User: The target is an HTH cro/C1-type domain-containing protein.

Target sequence: MNIKPIRNDDDLQAAFRRLEAIFQAEPGTPEADEMEVLVTLIEVYENRHYPIHPANPIDAIKFCMDQQGLTPRDLERYIGPSGRVSEVLNGKRGLSLSMIKRLHDGLRIPYESLLASA

Starting binder: MSEEEAFQIVLNFVKKRWLALMGEKPPVKVRVKARMLAKKILEGKNFTVKELIEIGKKIYKEVKEEYEKELQ

Computed backbone of the complex, before any changes:
Amino acid sequence: MNIKPIRNDDDLQAAFRRLEAIFQAEPGTPEADEMEVLVTLIEVYENRHYPIHPANPIDAIKFCMDQQGLTPRDLERYIGPSGRVSEVLNGKRGLSLSMIKRLHDGLRIPYESLLASA
Amino acid sequence: MSEEEAFQIVLNFVKKRWLALMGEKPPVKVRVKARMLAKKILEGKNFTVKELIEIGKKIYKEVKEEYEKELQ
């Protein structure tokens, strides 16, 4: 196994291509060991150079609605009257802490997503 | 739309949905699986943006199920 550092984006892409080639490796093989090393190297490089943008709270609510087949009317129990729901979904009203708690408890939306800055 | 642009639309959708619904960035192995699935589905084909989003939803479901199965 040749271990190469990831110094730049070209190295990063090569690491992903190698992972794709050996993705099906069985545990206990040299290829499985290489995969674990590549995963670690990719994580270190990406955390340093490409921190992931936090989720937008409105996007998280909309993704949840799509996944669960919910309409804006279904959000009234968590947010309030239809006018308030509309304002929240259009980004014209922020989420209160009570709305965040109810959305988390009722729809299982992570606090990490609901508390993210827009 | 080029195949590369379509590929990035699908992958960005999966990443955004994972971040929003799982509360964390997708693990590297999940992202590699998503890339492999997207390449296979998109190879030599043309899709609308709307179709690409539906493909992203299917890929998200598959990688999430596989990830959760591995945790058991």
């Amino acid at each position: 196994m040749n271990i190469k550092p990831i110094r730049n984006d070209d190295d990063l892409q090569a690491a992903f291509r190698r992972l794709e080639a050996i993705f099906q490796a069985e545990p206990g093989t040299p290829e499985a060991d290489e995969m674990e090393v590549l995963v670690t190297l990719i994580e270190v490089y990406e955390n340093r150079h490409y921190p992931i943008h936090p989720a937008n709270p409105i996007d998280a609510i909309k993704f949840c609605m799509d996944q669960q087949g919910l309409t804006p009317r279904d959000l009234e129990r968590y947010i309030g009257p239809s006018g308030r729901v509309s304002e929240v979904l259009n980004g014209k009203r922020g989420l209160s802490l009570s709305m965040i708690k109810r959305l988390h408890d009722g729809l299982r939306i992570p606090y990490e997503s609901l508390l993210a800055s827009a | 739309m080029s195949e590369e642009e379509a590929f990035q639309i699908v992958l960005n959708f999966v990443k955004k949905r994972w971040l929003a619904l799982m509360g964390e960035k997708p693990p590297v192995k999940v992202r590699v699986k998503a890339r492999m699935l997207a390449k296979k589905i998109l190879e030599g084909k043309n899709f609308t943006v709307k179709e690409l989003i539906e493909i992203g939803k299917k890929i998200y479901k598959e990688v999430k199920e596989e990830y959760e199965k591995e945790l058991q």

Reply: Every structure and change in binding described here is predicted rather than measured.

User: What does F13E do in the first trial?

Reply: Binder Phe13, in helix 1, rests against target Phe63. The substitution is predicted to improve binding greatly. Glu13 only grazes that ring, and binder Lys16 loses its salt bridge to target Asp59. However, binder Arg17 and Lys57 gain hydrogen bonds to target Gln67 and the Asp66 backbone, respectively, so removing the bulky side chain may let neighbours settle better. F13E enters the parent sequence.

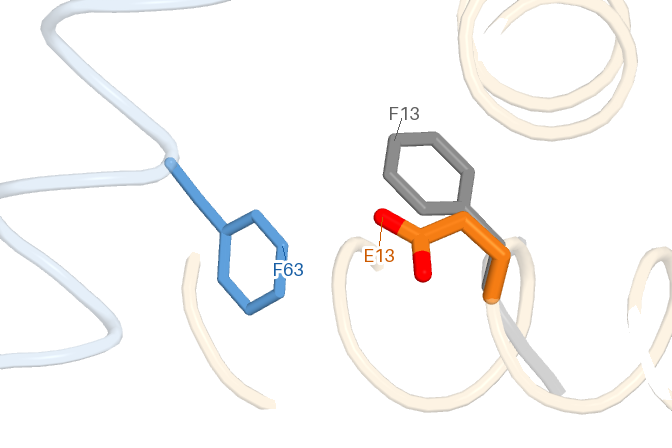
F13E beside target Phe63, with the old side chain gray, the new one orange and target residues blue. Each close-up shows one of several predicted models, with close polar atoms joined by dashes; some don't hold up in repeat predictions, and the text doesn't count them.

User: What about G23T?

Reply: Gly23, in a binder loop, lightly brushes target Pro110, Glu112 and Ser113. The predicted effect is strongly negative. Threonine presses against Pro110 and Glu112, while binder Leu19 loses its backbone hydrogen bond to Ser113 and its contact with target Ile52. This turn probably needs glycine's small size or flexibility.

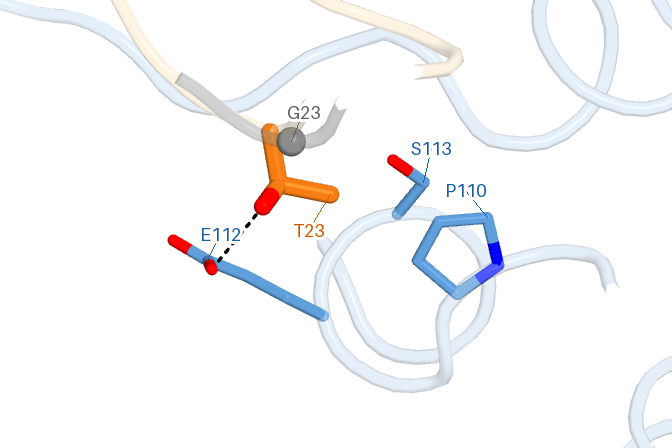
G23T with target Pro110, Glu112 and Ser113.

User: And L21H, in helix 1?

Reply: Binder Leu21 nestles against target Phe63, Cys64 and Gln67. Histidine is predicted to impair binding severely. It leaves that patch and only skims target Arg108 and Pro110, suggesting that a polar ring cannot replace leucine's hydrophobic fit.

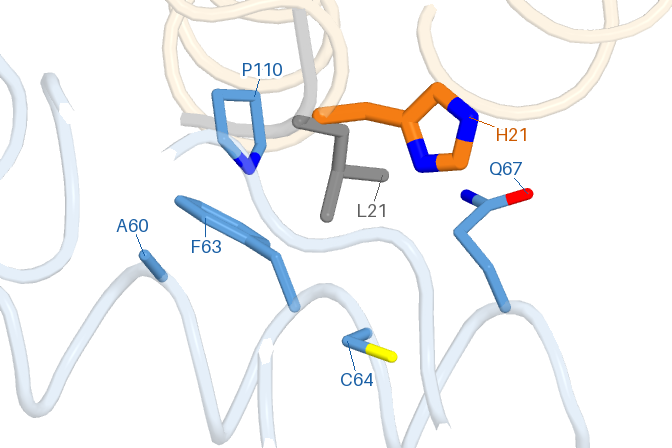
L21H with target Ala60, Phe63, Cys64, Gln67 and Pro110.

User: How does R17M fare?

Reply: Binder Arg17, in helix 1, lies on target Phe63, forms a salt bridge with Asp66 and hydrogen-bonds to Gln67. The substitution is predicted to diminish binding. Methionine touches Phe63 and Gln67 without the polar bonds, and binder Leu21 and Lys57 lose contact with Gln67. Disturbing those neighbours may be the main cost.

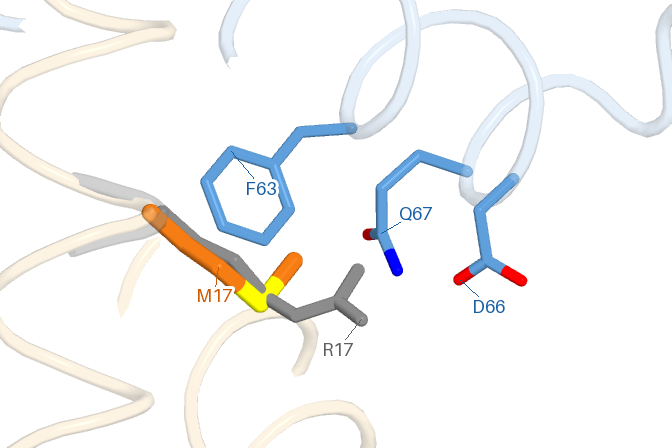
R17M with target Phe63, Asp66 and Gln67.

User: What happens with E24Q?

Reply: The binder's loop residue Glu24 scarcely reaches target Ile52. Predicted binding is essentially unchanged. Glutamine finds no lasting partner, so the charge here probably matters little. The parent sequence keeps Glu24.

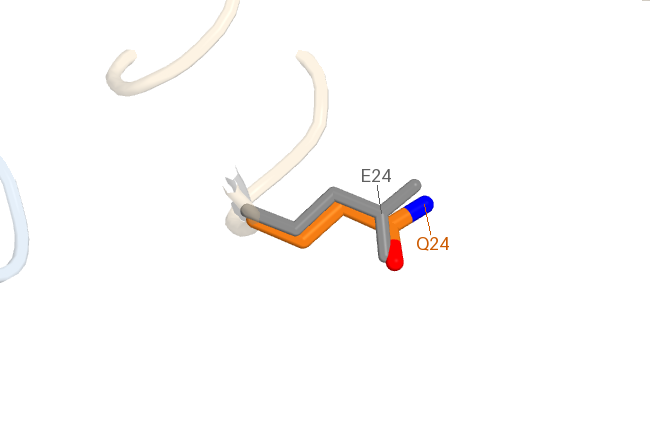
E24Q, with no target residue close enough to draw.

User: What does R31K do in helix 2?

Reply: Binder Arg31 forms a salt bridge with target Glu46. Lysine is predicted to boost binding. It keeps the bridge and adds contact with target Phe16, while binder Glu4 gains contacts with target Asp9, Leu12 and Gln13. Some contacts elsewhere disappear, but the shorter cation may seat the helices better. R31K joins F13E in the parent sequence.

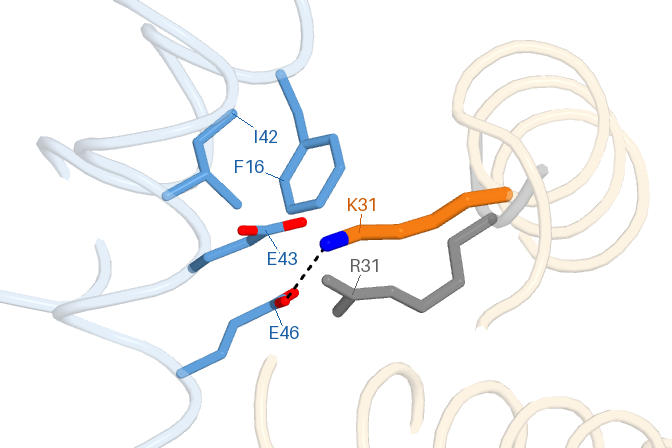
R31K with target Phe16, Ile42, Glu43 and Glu46.

User: What about E4N?

Reply: Binder Glu4, early in helix 1, touches target Asp9, Leu12 and Tyr50 and hydrogen-bonds to Gln13. The predicted effect is negative and large. Asparagine retains only a faint contact with Asp9, and binder Gln8 and Asn12 lose their hydrogen bonds to the target. It may be too short to hold this end of the helix in place.

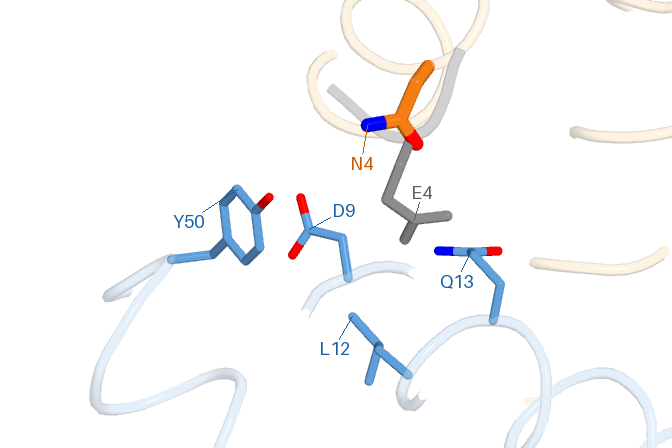
E4N with target Asp9, Leu12, Gln13 and Tyr50.

User: And K57N, in helix 3?

Reply: Binder Lys57 lies against target Asp66, pairs with its charge and has a backbone hydrogen bond with Gln67. This substitution is predicted to impair binding. Asparagine offers only a hydrogen bond to Asp66, and the distant binder Glu4 loses contacts. A long, positive side chain likely suits this acidic spot better.

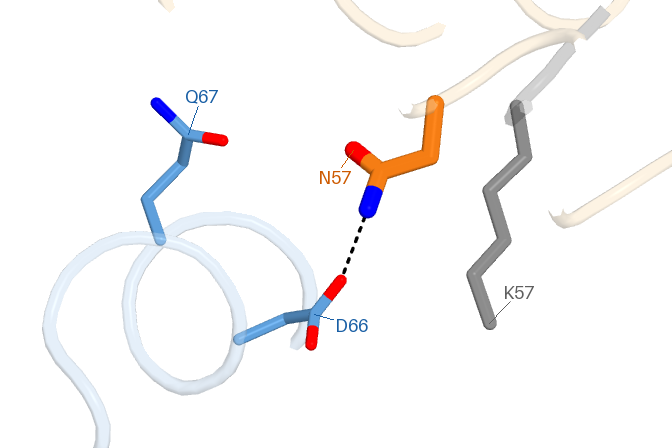
K57N with target Asp66 and Gln67.

User: What follows from A20K?

Reply: Binder Ala20, in helix 1, sits against target Ala60 and Phe63, with a backbone hydrogen bond to Ser113. Lysine is predicted to diminish binding sharply. Of those contacts only Phe63 remains, and the binder shifts on the target. The space appears too tight for a long, charged side chain.

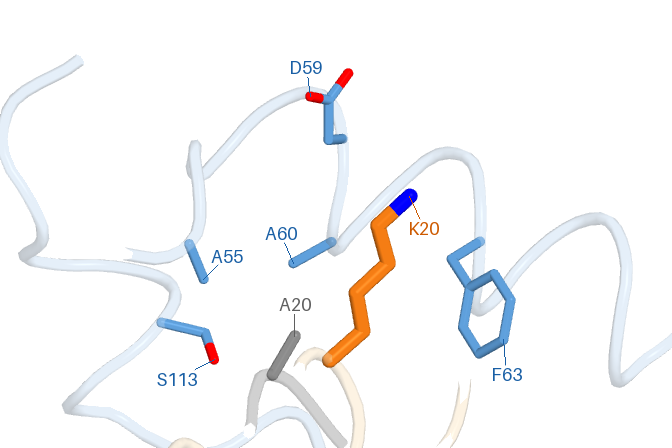
A20K with target Ala55, Asp59, Ala60, Phe63 and Ser113.

User: How does R35V turn out?

Reply: Binder Arg35, in helix 2, leans on target Phe16. The predicted effect is negative. Valine still touches Phe16, but binder Gln8 loses its hydrogen bond to target Glu46, and binder Glu4 approaches the like-charged target Asp9. Arginine's charge may also matter near target Glu20, its salt-bridge partner in the starting design.

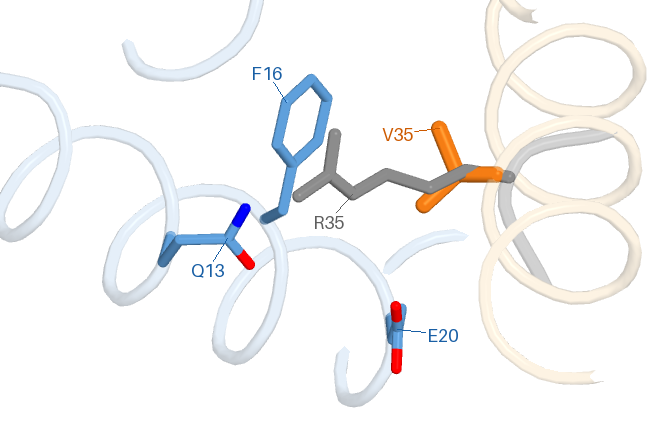
R35V with target Gln13, Phe16 and Glu20.

User: And R35I at the same position?

Reply: The comparison is again with Arg35 on target Phe16. Isoleucine is also predicted to impair binding. It reaches both Phe16 and Leu19 of the target, but binder Leu21 and Lys29 let go of target Gln67 and Phe23, respectively. Extra hydrophobic contact apparently does not make up for losing arginine.

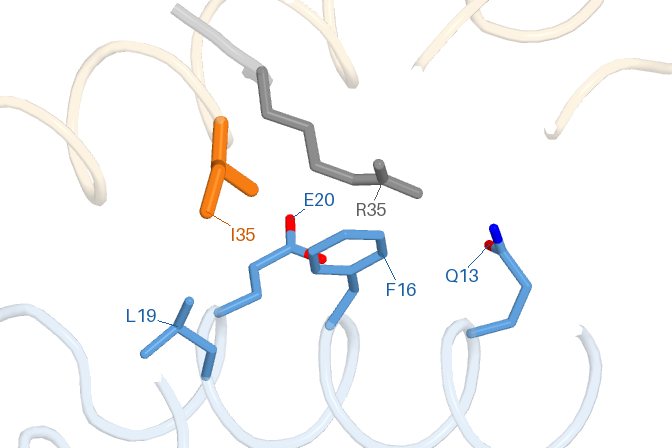
R35I with target Gln13, Phe16, Leu19 and Glu20.

User: What about R35M?

Reply: Here a flexible, uncharged chain replaces the arginine resting on target Phe16. The predicted effect is strongly negative. Methionine touches target Phe16 and Leu19, while binder Lys31 loses Phe16 and gains a salt bridge to target Glu43. Displacing Lys31 may add to the cost of removing the charge.

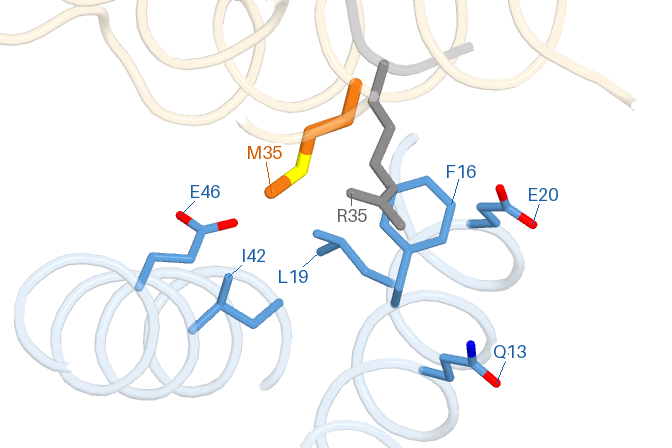
R35M with target Gln13, Phe16, Leu19, Glu20, Ile42 and Glu46.

User: What does R17S do?

Reply: In the current parent sequence, Arg17 contacts target Phe63 and forms a salt bridge with Asp66. Serine leaves predicted binding about the same, although it hardly reaches Phe63 and cannot form the bridge. Arginine thus seems dispensable, and methionine's earlier penalty may reflect its effect on neighbours or the different parent sequence. Arg17 stays.

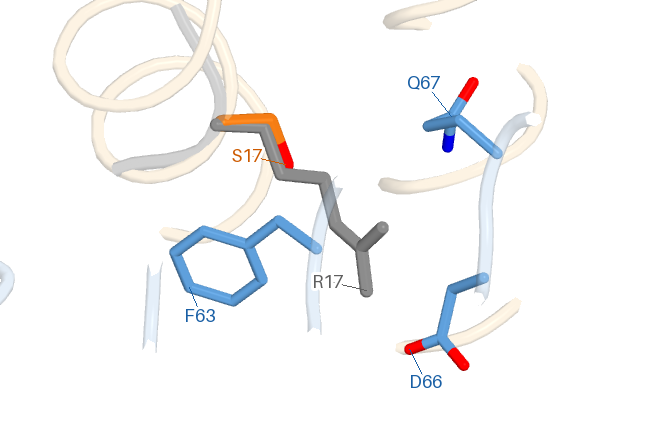
R17S with target Phe63, Asp66 and Gln67.

User: How about Q8F?

Reply: Binder Gln8, in helix 1, fits against target Glu46 and Tyr50 and hydrogen-bonds to Glu46. Phenylalanine is predicted to diminish binding. It merely brushes target Gln13, and binder Glu4 loses contacts too. The ring cannot supply the hydrogen bond and is probably too bulky here.

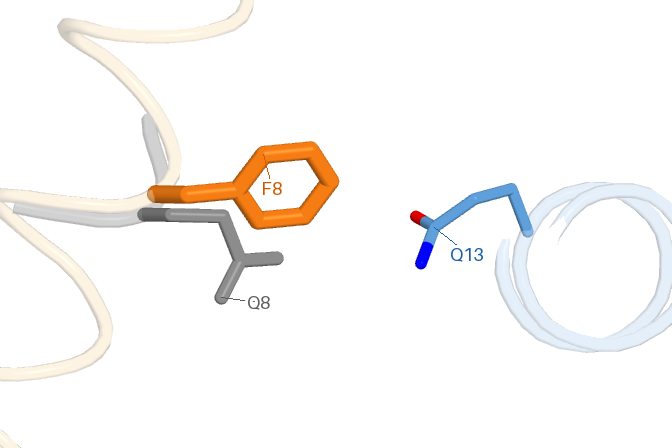
Q8F near target Gln13, with the old binder laid onto the new pose.

User: And K15Q?

Reply: Binder Lys15, in helix 1, forms a salt bridge with target Glu46. The predicted effect is neutral. Glutamine has no stable target contact and binder Glu4 loses contacts, but binder Arg17 and Lys25 gain hydrogen bonds to target Gln67 and Asn47, respectively. These changes may cancel out. The parent sequence keeps Lys15.

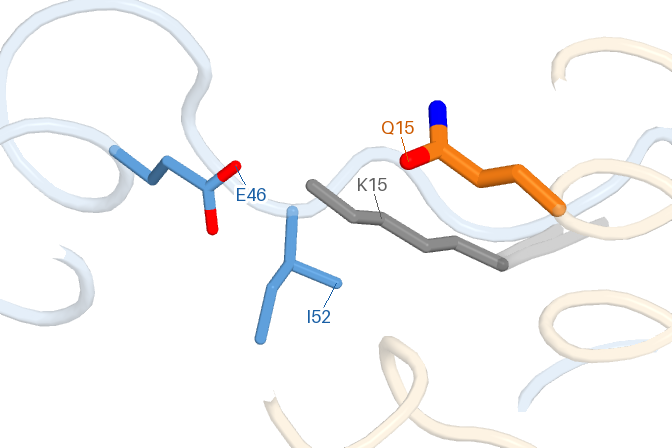
K15Q with target Glu46 and Ile52.

User: What happens with N12M?

Reply: Binder Asn12, in helix 1, hydrogen-bonds to the backbone of target Tyr50 and touches Ile52. Methionine is predicted to improve binding. It gives up the hydrogen bond and lies across both Tyr50 and Ile52, while binder Lys15 and Lys16 gain contacts with target Ile52 and Ala55, respectively. A flexible, nonpolar chain likely suits this hydrophobic loop. N12M is carried forward.

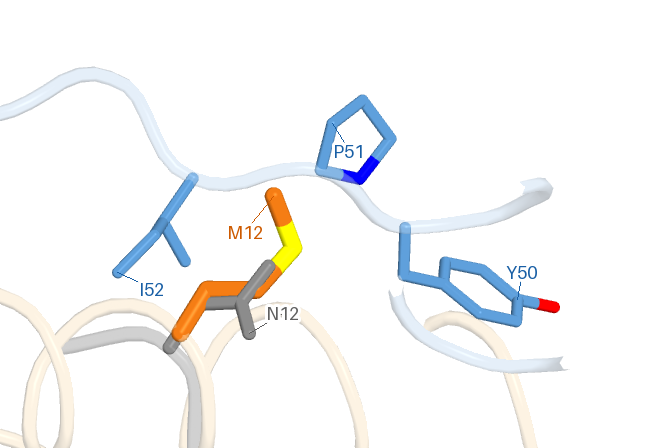
N12M with target Tyr50, Pro51 and Ile52.

User: What does R35H do to this parent sequence?

Reply: Binder Arg35 still rests on target Phe16. Histidine is predicted to impair binding. It keeps that contact and adds hydrogen bonds to target Gln13 and Glu20, yet binder Gln8 loses its bond to target Glu46, and binder Glu4 nears the negative target Asp9. The local gains may come at the expense of helix 1, and arginine stays.

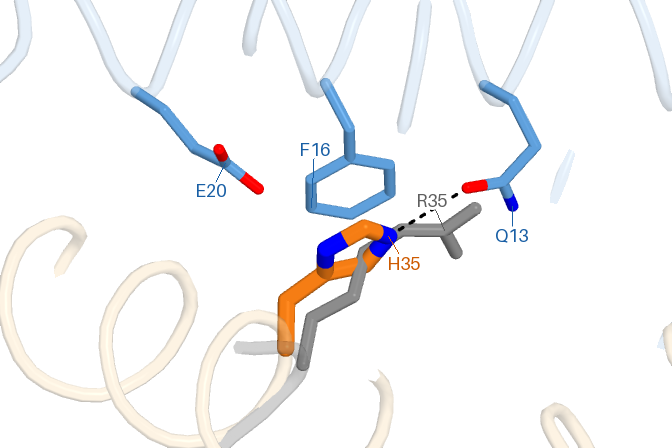
R35H with target Gln13, Phe16 and Glu20.

User: Which design comes out best overall?

Reply: It carries F13E, R31K and N12M. Together they are predicted to boost binding greatly over the start, with a confidently modelled interface.

Final binder: MSEEEAFQIVLMEVKKRWLALMGEKPPVKVKVKARMLAKKILEGKNFTVKELIEIGKKIYKEVKEEYEKELQ

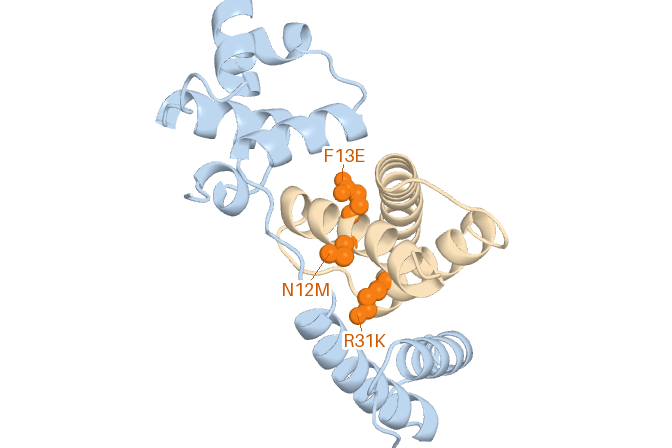
The final complex, with the target pale blue, the binder pale orange and the side chains changed by F13E, R31K and N12M as orange spheres.

User: What does this target want from a binder?

Reply: The predictions favor a close nonpolar fit around target Phe63, with a small Ala20 and an aliphatic Leu21 on the binder, followed by Gly23 in the turn. At binder position 13 they prefer glutamate to phenylalanine. Earlier in helix 1, they favor hydrophobic Met12 on target Tyr50 and Ile52, and polar Glu4 and Gln8 long enough to hydrogen-bond to target Gln13 and Glu46.

They also favor positive binder side chains: Lys31 at target Glu46, Lys57 at target Asp66, and Arg35 beside target Phe16. Binder Val32 and Met36 cover target Phe23, though no trial tests them. Binder positions 15, 17 and 24 each tolerate a neutral polar replacement.

The predictions argue against bulk at binder positions 20 and 23, histidine at 21, phenylalanine at 8, methionine at 17, and asparagine at 4 or 57. They also disfavor every tested replacement of Arg35, even those that add local contacts.